# Substitutions in a minibinder against a Bradyrhizobium DUF4189 protein

The target was a DUF4189 domain-containing protein from Bradyrhizobium, possibly just one domain of the full protein.

Target sequence: MRKLIIGVLALFISNTTAFAGSGAIAYSKADDVVGVSHGCRSQKHAKRWALLDCRRKGGSDCQIEAYESNACAAVAIGNGRRLGRGWWSHPLREFEEELSQQGALAGCNETGDEDCKLRAWVCH

Its site combined an exposed strand, a loop and a neighbouring helix, and the binder was a 74-residue miniprotein.

Starting design: MGKISDKDYEKAAKKIQKIIDKNGGDEKAVKKDLRKYLKKNQNKDPSFNIALILALALAFTGSPDPDFHWSHRD

Backbone model:
């Protein structure tokens, strides 16, 4: 086996390291308004932008409900404005969105609320 | 925190095996088939759907535990 092939793979692995992005989801229970952010430099920036987005949309009592770095987070909300949230950060990237979404729905169902629906999800 | 029942894990393992057998073990075809199922059944039994994804991860990566959480707020 040729040494060049092994060296090339090592270089690609080193050069393909992903940089983390952060996202967050805010919710105003009083106004039933969701704000989101993604691709932020830090969790702090992600939370700040999600709160601003929630307020811009008319939320009066916006609170951070979910956030992630280099992962996915999701929120599901029922008719009674009770909420489930899911979070995923494992390397099985192909289904991270679905895992976070299903977790949010499972959490919402655990509240006993009716008609739980996905309201937001953010990745990276 | 939320948990997946042993019953859901057992059912999910059986269904993933059926999908693998149906597709001749073609990893790409199996993943596509599962994604189609999840799209159609997104709001139906989230606990079972989570178990399906985890069973697929175990089957193709050998890694049994993704770092994954859910919770709720009333």
């Amino acid at each position: 086996m040729r040494k060049l092939i092994i060296g090339v793979l090592a270089l690609f692995i080193s050069n393909t390291t992903a940089f983390a992005g952060s996202g967050a989801i805010a919710y105003s229970k009083a106004d039933d308004v969701v704000g989101v952010s993604h691709g932020c430099r830090s969790q702090k920036h992600a939370k700040r932008w999600a709160l601003l987005d929630c307020r811009r949309k008319g939320g009066s009592d916006c609170q951070i409900e979910a956030y992630e770095s280099n992962a996915c987070a999701a929120v599901a909300i029922g008719n009674g404005r009770r909420l489930g949230r899911g979070w995923w950060s494992h390397p099985l990237r192909e289904f991270e969105e679905e895992l976070s979404q299903q977790g949010a729905l499972a959490g919402c169902n655990e509240t006993g609320d009716e008609d739980c629906k996905l309201r937001a999800w953010v990745c990276h | 925190m939320g948990k997946i029942s042993d019953k859901d894990y057992e059912k999910a393992a059986k269904k993933i095996q059926k999908i693998i057998d149906k597709n001749g073990g073609d990893e790409k075809a199996v993943k596509k088939d599962l994604r189609k199922y999840l799209k159609k059944n997104q709001n139906k039994d989230p606990s079972f759907n989570i178990a399906l994804i985890l069973a697929l991860a175990l089957a193709f990566t050998g890694s049994p535990d993704p770092d994954f959480h859910w919770s709720h707020r009333d």

The binder's C-terminal strand paired with the target strand from Leu83 to Ser89. Its second and third helices lay against the target's loop and helix, from Glu94 to Ala106. All structures and changes in binding described here were computed, and none was checked by measurement. Each trial altered the working design, meaning the best binder so far.

Trial 1. With Gln42 to Leu, predicted engagement with the target faded sharply. This loop glutamine had hydrogen-bonded to target Gln101 and rested against target Leu118. Leucine's side chain cannot form that bond, which may have mattered, but the variant could not be placed reliably.

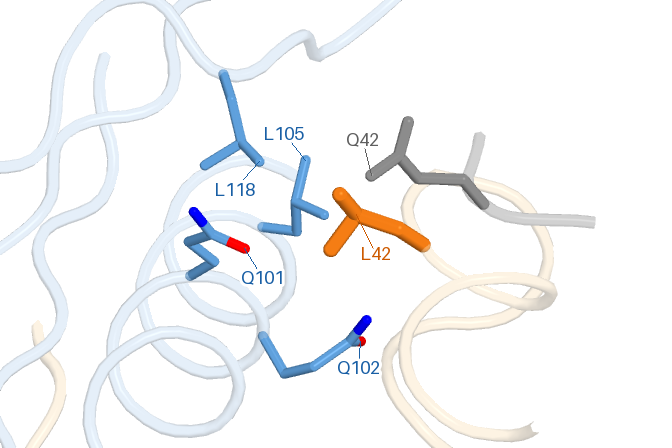
Gln42 to Leu near target Gln101, Gln102 and Leu118, with the old side chain gray, the new one orange and target residues blue. The close-ups each come from a single predicted structure, whose polar contacts are dashed; some don't hold up in repeat predictions, and the text doesn't count them.

Trial 2. After Lys31 to Arg and Ile50 to His, the binder showed a large loss in predicted affinity. Lys31, in the second helix, had formed a salt bridge with target Glu94, while Ile50, in the third, had touched target Gln102. Arginine keeps the charge, making the polar histidine a plausible culprit, but no dependable structure or single substitution tested this.

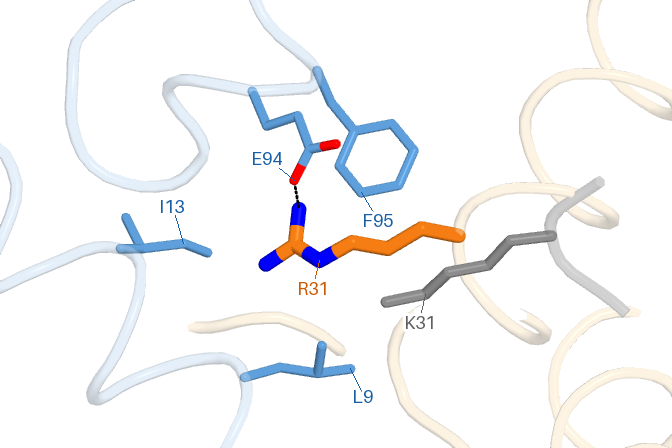
Lys31 to Arg, with target Glu94 and Phe95.

Trial 3. Introduced together, Asn43 to Val and Trp70 to Asp severely compromised computed affinity. The loop asparagine had only grazed target Leu105, whereas the strand tryptophan had covered target Gly103 and Ala106 and hydrogen-bonded to target Glu110. Aspartate would presumably uncover that patch and repel the glutamate, although the variant's placement was uncertain.

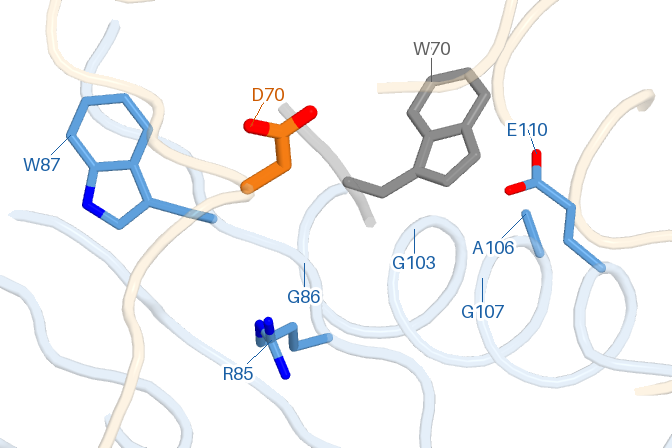
Trp70 to Asp, overlaid on the earlier pose, with target Gly103, Ala106 and Glu110.

Trial 4. With Ile53 to Leu and His72 to Tyr, modelled engagement weakened. The helical isoleucine had fitted among target Phe95, Glu98 and Leu99, and the strand histidine had hydrogen-bonded to target Glu110. Altered branching or a larger ring could have spoiled the fit, but no trustworthy complex emerged to distinguish them.

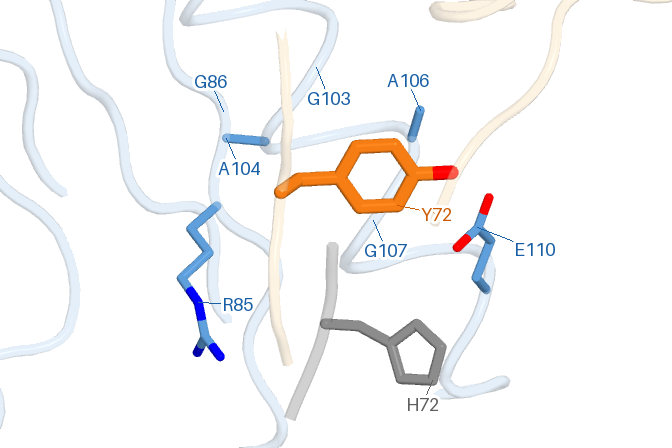
His72 to Tyr, overlaid on the earlier pose, with target Gly107 and Glu110.

Trial 5. After Ser47 to His, the binder gained predicted affinity. The serine, in the third helix, had made no lasting contact. Histidine reached target Ala106 and Glu110 and hydrogen-bonded to the latter, so its longer reach and ring NH probably explained the gain. This became the working design.

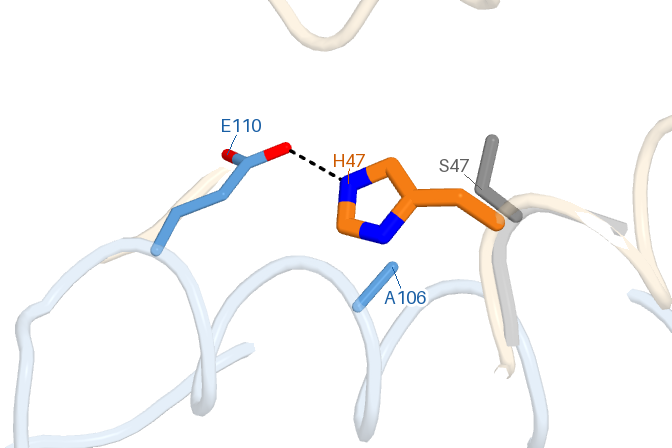
Ser47 to His, with target Ala106 and Glu110.

Trial 6. Together, Arg35 to Lys, Ser71 to Asp and Asp74 to Gln improved computed affinity. Lys35 preserved the salt bridge to target Glu98, and Gln74 kept the terminal contacts. On the binder's strand, Asp71 replaced a hydrogen bond to target Arg85 with a salt bridge. That charge pairing was the likeliest contributor, though it was never isolated. All three were carried forward.

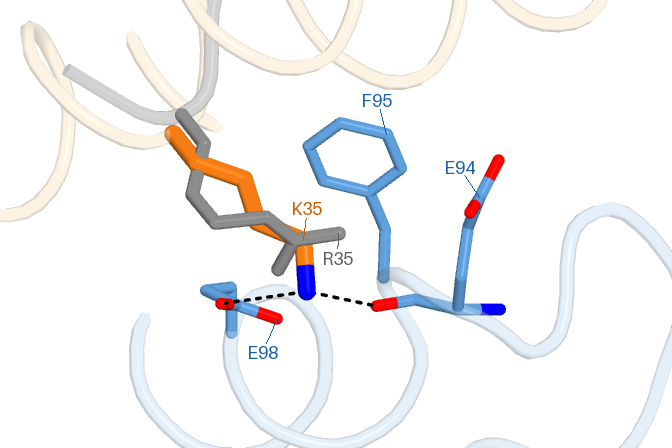
Arg35 to Lys, with target Glu94, Phe95 and Glu98.

Trial 7. The Phe68 to Tyr variant's predicted engagement remained about steady. This strand residue stayed against target Trp88 but left target Trp87 and Leu99, while binder Asp67 regained contact with that Trp87. The added hydroxyl found no evident partner, and phenylalanine was retained.

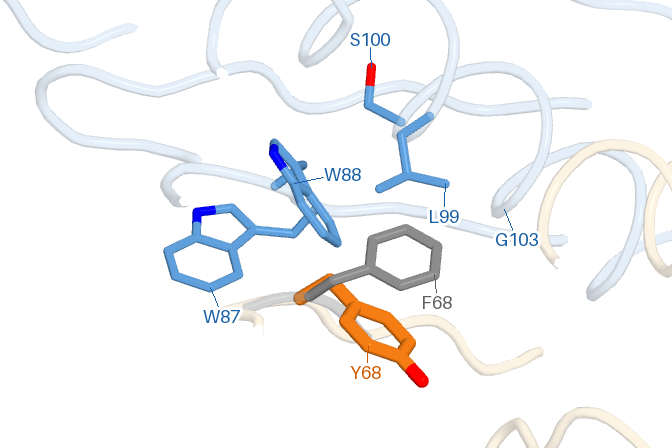
Phe68 to Tyr, with target Trp87, Trp88 and Leu99.

Trial 8. After Trp70 to Phe and Gln74 to Asp, predicted affinity rose. Phe70 still covered target Gly103 and Ala106 without the hydrogen bond to target Glu110, and binder Phe68 moved from target Trp87 to Gly103. The restored Asp74 kept the same contacts. A smaller ring may have suited this flat helix face, although the terminal charge near target Arg82 could also have helped. Both substitutions were kept.

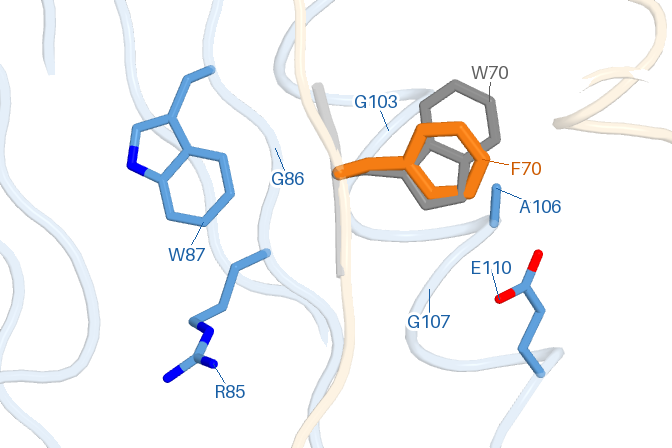
Trp70 to Phe, with target Gly103, Ala106 and Glu110.

Trial 9. Introduced into the binder's strand, Asp67 to Gly and His69 to Leu greatly reduced computed affinity. The original residues had made backbone hydrogen bonds with target Trp87, Ser89 and His90. Afterwards Gly67 had no stable contact, and Leu69 merely brushed target Trp87 and Trp88. Glycine's flexibility may have loosened the strand, since side chains influence whether a backbone holds its pairing shape.

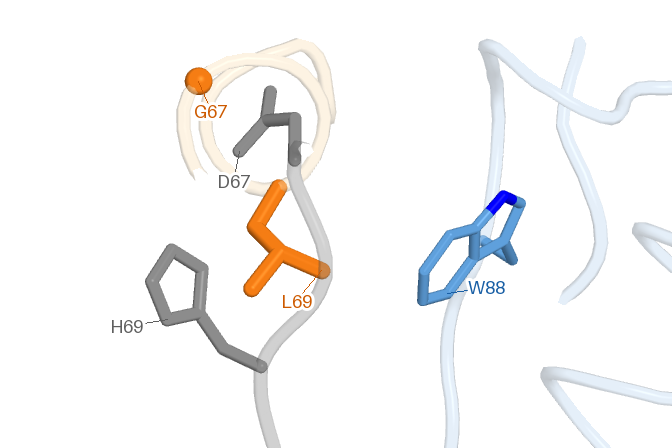
Asp67 to Gly and His69 to Leu, with target Trp88 and the old binder overlaid on the new pose.

Trial 10. The Asp67 to Asn variant's modelled engagement was essentially unchanged. Asparagine kept the backbone pairing with target Ser89 and touched target Trp87, but lost the other hydrogen bonds to target Ser89 and His90. The negative charge therefore seemed dispensable in a similarly shaped residue. The working design kept aspartate.

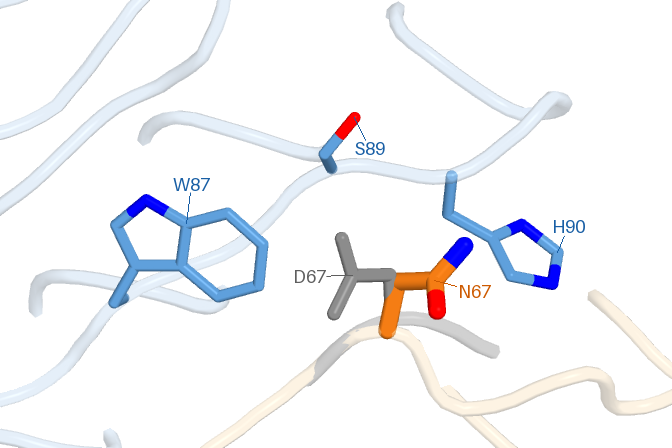
Asp67 to Asn, with target Trp87, Ser89 and His90.

Trial 11. After Ala57 to Met and His69 to Asp, predicted affinity fell steeply. Met57, in the third helix, still touched target Leu92, but Asp69 lost both backbone pairing and packing with target Trp87, and the binder shifted. Together with trial 9, this suggested that the histidine ring helped seat the strand, though neither trial changed it alone.

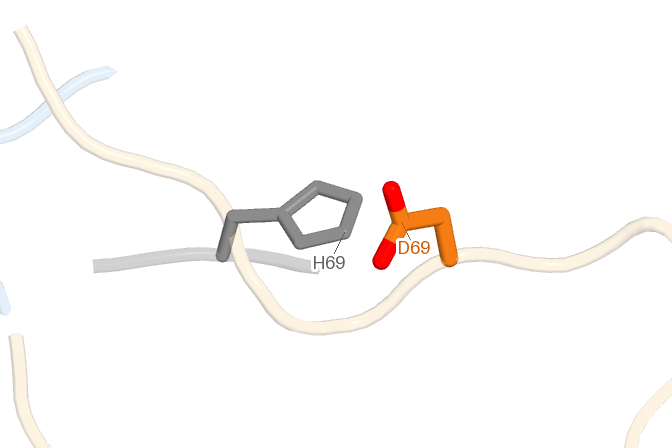
His69 to Asp, with the old binder overlaid on the new pose.

Trial 12. Introduced into the binder's loop, Gln42 to Thr and Asn43 to Ile roughly conserved computed affinity. Thr42 lost the hydrogen bond to target Gln101 but kept its backbone bond to target Gln102, while Ile43 remained peripheral. The missing Gln101 bond alone was thus unlikely to explain trial 1, and a polar residue may simply have suited this loop better. Neither substitution was adopted.

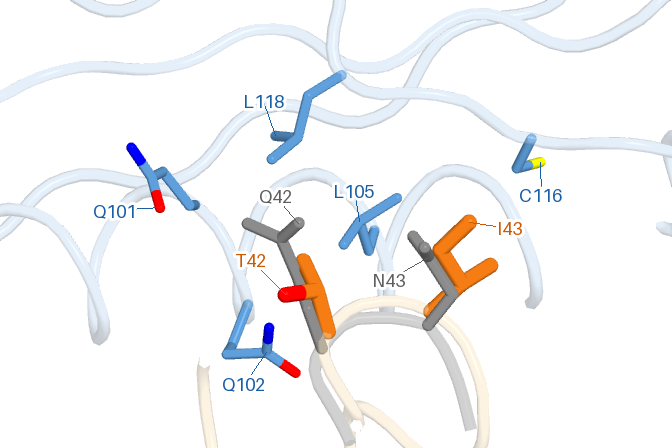
Gln42 to Thr and Asn43 to Ile, with target Gln101, Gln102 and Leu105.

Trial 13. With Lys3 to Arg and Arg73 to Val, predicted engagement intensified. Binder position 3 stayed at the fringe, near target Glu110. Val73 gave up a salt bridge to target Glu65 but kept the backbone pairing with target Leu83 and removed a positive charge beside target Arg85. Reduced repulsion and valine's preference for strands plausibly outweighed the lost bridge. Both entered the working design.

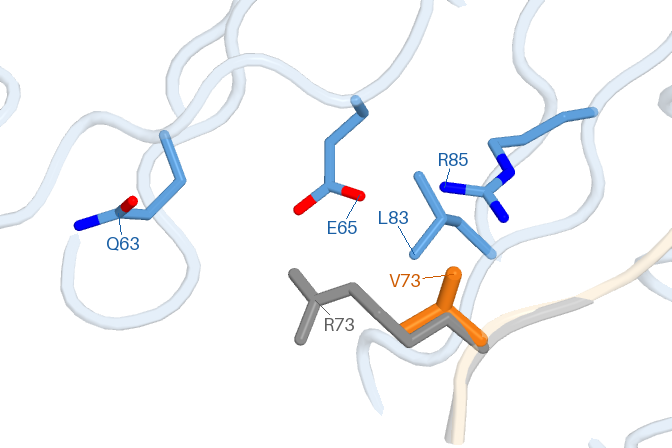
Arg73 to Val, with target Glu65, Leu83 and Arg85.

Trial 14. After Thr61 to Met and Val73 to Arg, the binder lost predicted affinity. Met61, in the third helix, added contact with target Leu92. Arg73 bonded to target Gln63 and Glu65 but again sat beside the positive target Arg85, and binder Leu56 lost contact with target Phe95. This fitted the repulsion explanation, although methionine could have shared responsibility.

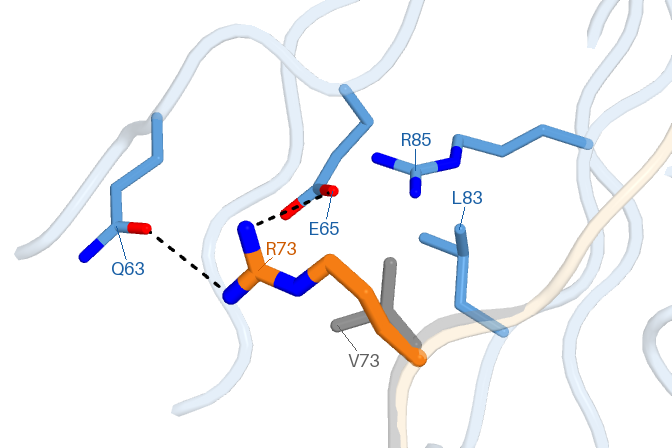
Val73 to Arg, with target Gln63, Glu65 and Arg85.

Trial 15. Together, Lys35 to Tyr and Asp74 to Ser badly compromised computed affinity. Tyr35 lay against target Phe95 and Glu98 but lacked lysine's salt bridge and its hydrogen bond to the target Glu94 backbone. Ser74 only skimmed target Lys29 and Arg82. Each substitution removed a charge complementary to its surroundings, so either could have been costly.

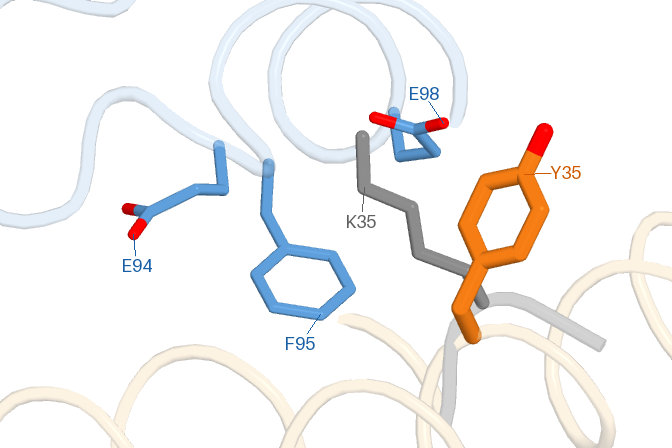
Lys35 to Tyr, with target Glu94, Phe95 and Glu98.

Trial 16. With Asn43 to Thr and Pro66 to Leu, modelled engagement dropped sharply. Thr43 lost an already marginal contact, while Leu66 still met target Trp88 and added target Pro91. Farther away, binder Lys31 and Leu34 left target Phe95, and binder Lys35 lost its salt bridge. Proline's rigidity just before the strand may have kept the helices and strand aligned, but it was not tested alone.

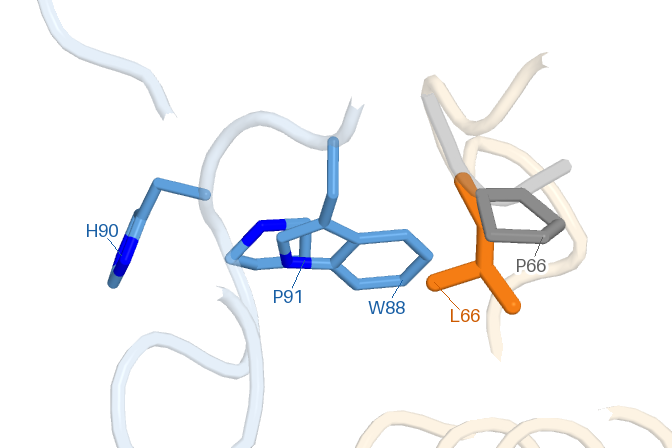
Pro66 to Leu, with target Trp88, His90 and Pro91.

Trial 17. After Asp67 to Val and Phe70 to Leu, the binder showed a large loss in predicted affinity. Val67 retained only its backbone bond to target His90. Leu70 met target Trp88 instead of Gly103, Ala106 and Gly107, and the binder's third helix lost some hydrophobic contacts. Losing the polar side chain, the flat ring or both probably unsettled the interface.

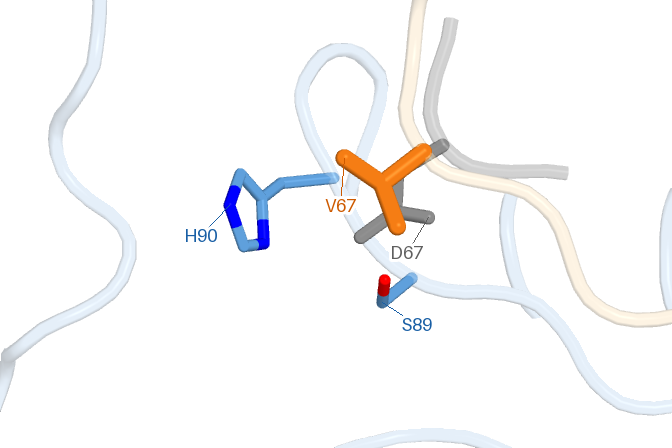
Asp67 to Val, with target Ser89 and His90 and the old binder overlaid on the new pose.

The best design came from trial 13 and was predicted to bind far better than the start. It carried Lys3 to Arg, Arg35 to Lys, Ser47 to His, Trp70 to Phe, Ser71 to Asp and Arg73 to Val.

Final design: MGRISDKDYEKAAKKIQKIIDKNGGDEKAVKKDLKKYLKKNQNKDPHFNIALILALALAFTGSPDPDFHFDHVD

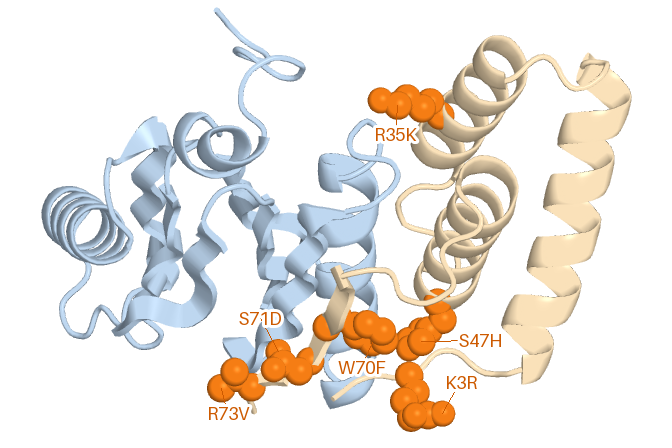
The final complex, with the target pale blue, the binder pale orange and side chains that differ from the start as orange spheres.

The predictions favored a binder strand paired along target Leu83 to His90, with Pro66 leading in, Asp or Asn at 67, an aromatic ring at 68 and His69 against target Trp87. Binder Phe70 suited the small residues of the target helix, with His72 alongside. Near target Arg85, an acidic residue at binder position 71 and an uncharged valine at 73 appeared preferable.

On the binder's helices, the predictions favored hydrophobic Leu34, Leu38, Ile50, Ile53 and Leu56 around target Phe95 and Leu99, and positive side chains at 31 and 35 facing target Glu94 and Glu98. Binder His47, reaching target Glu110, was the only gain isolated by a single substitution. Leucine at binder position 42 was disfavored. Paired substitutions also argued, less directly, against loosening the strand's start, removing the rings at 69 or 70, dropping complementary charges, or placing a positive charge beside target Arg85.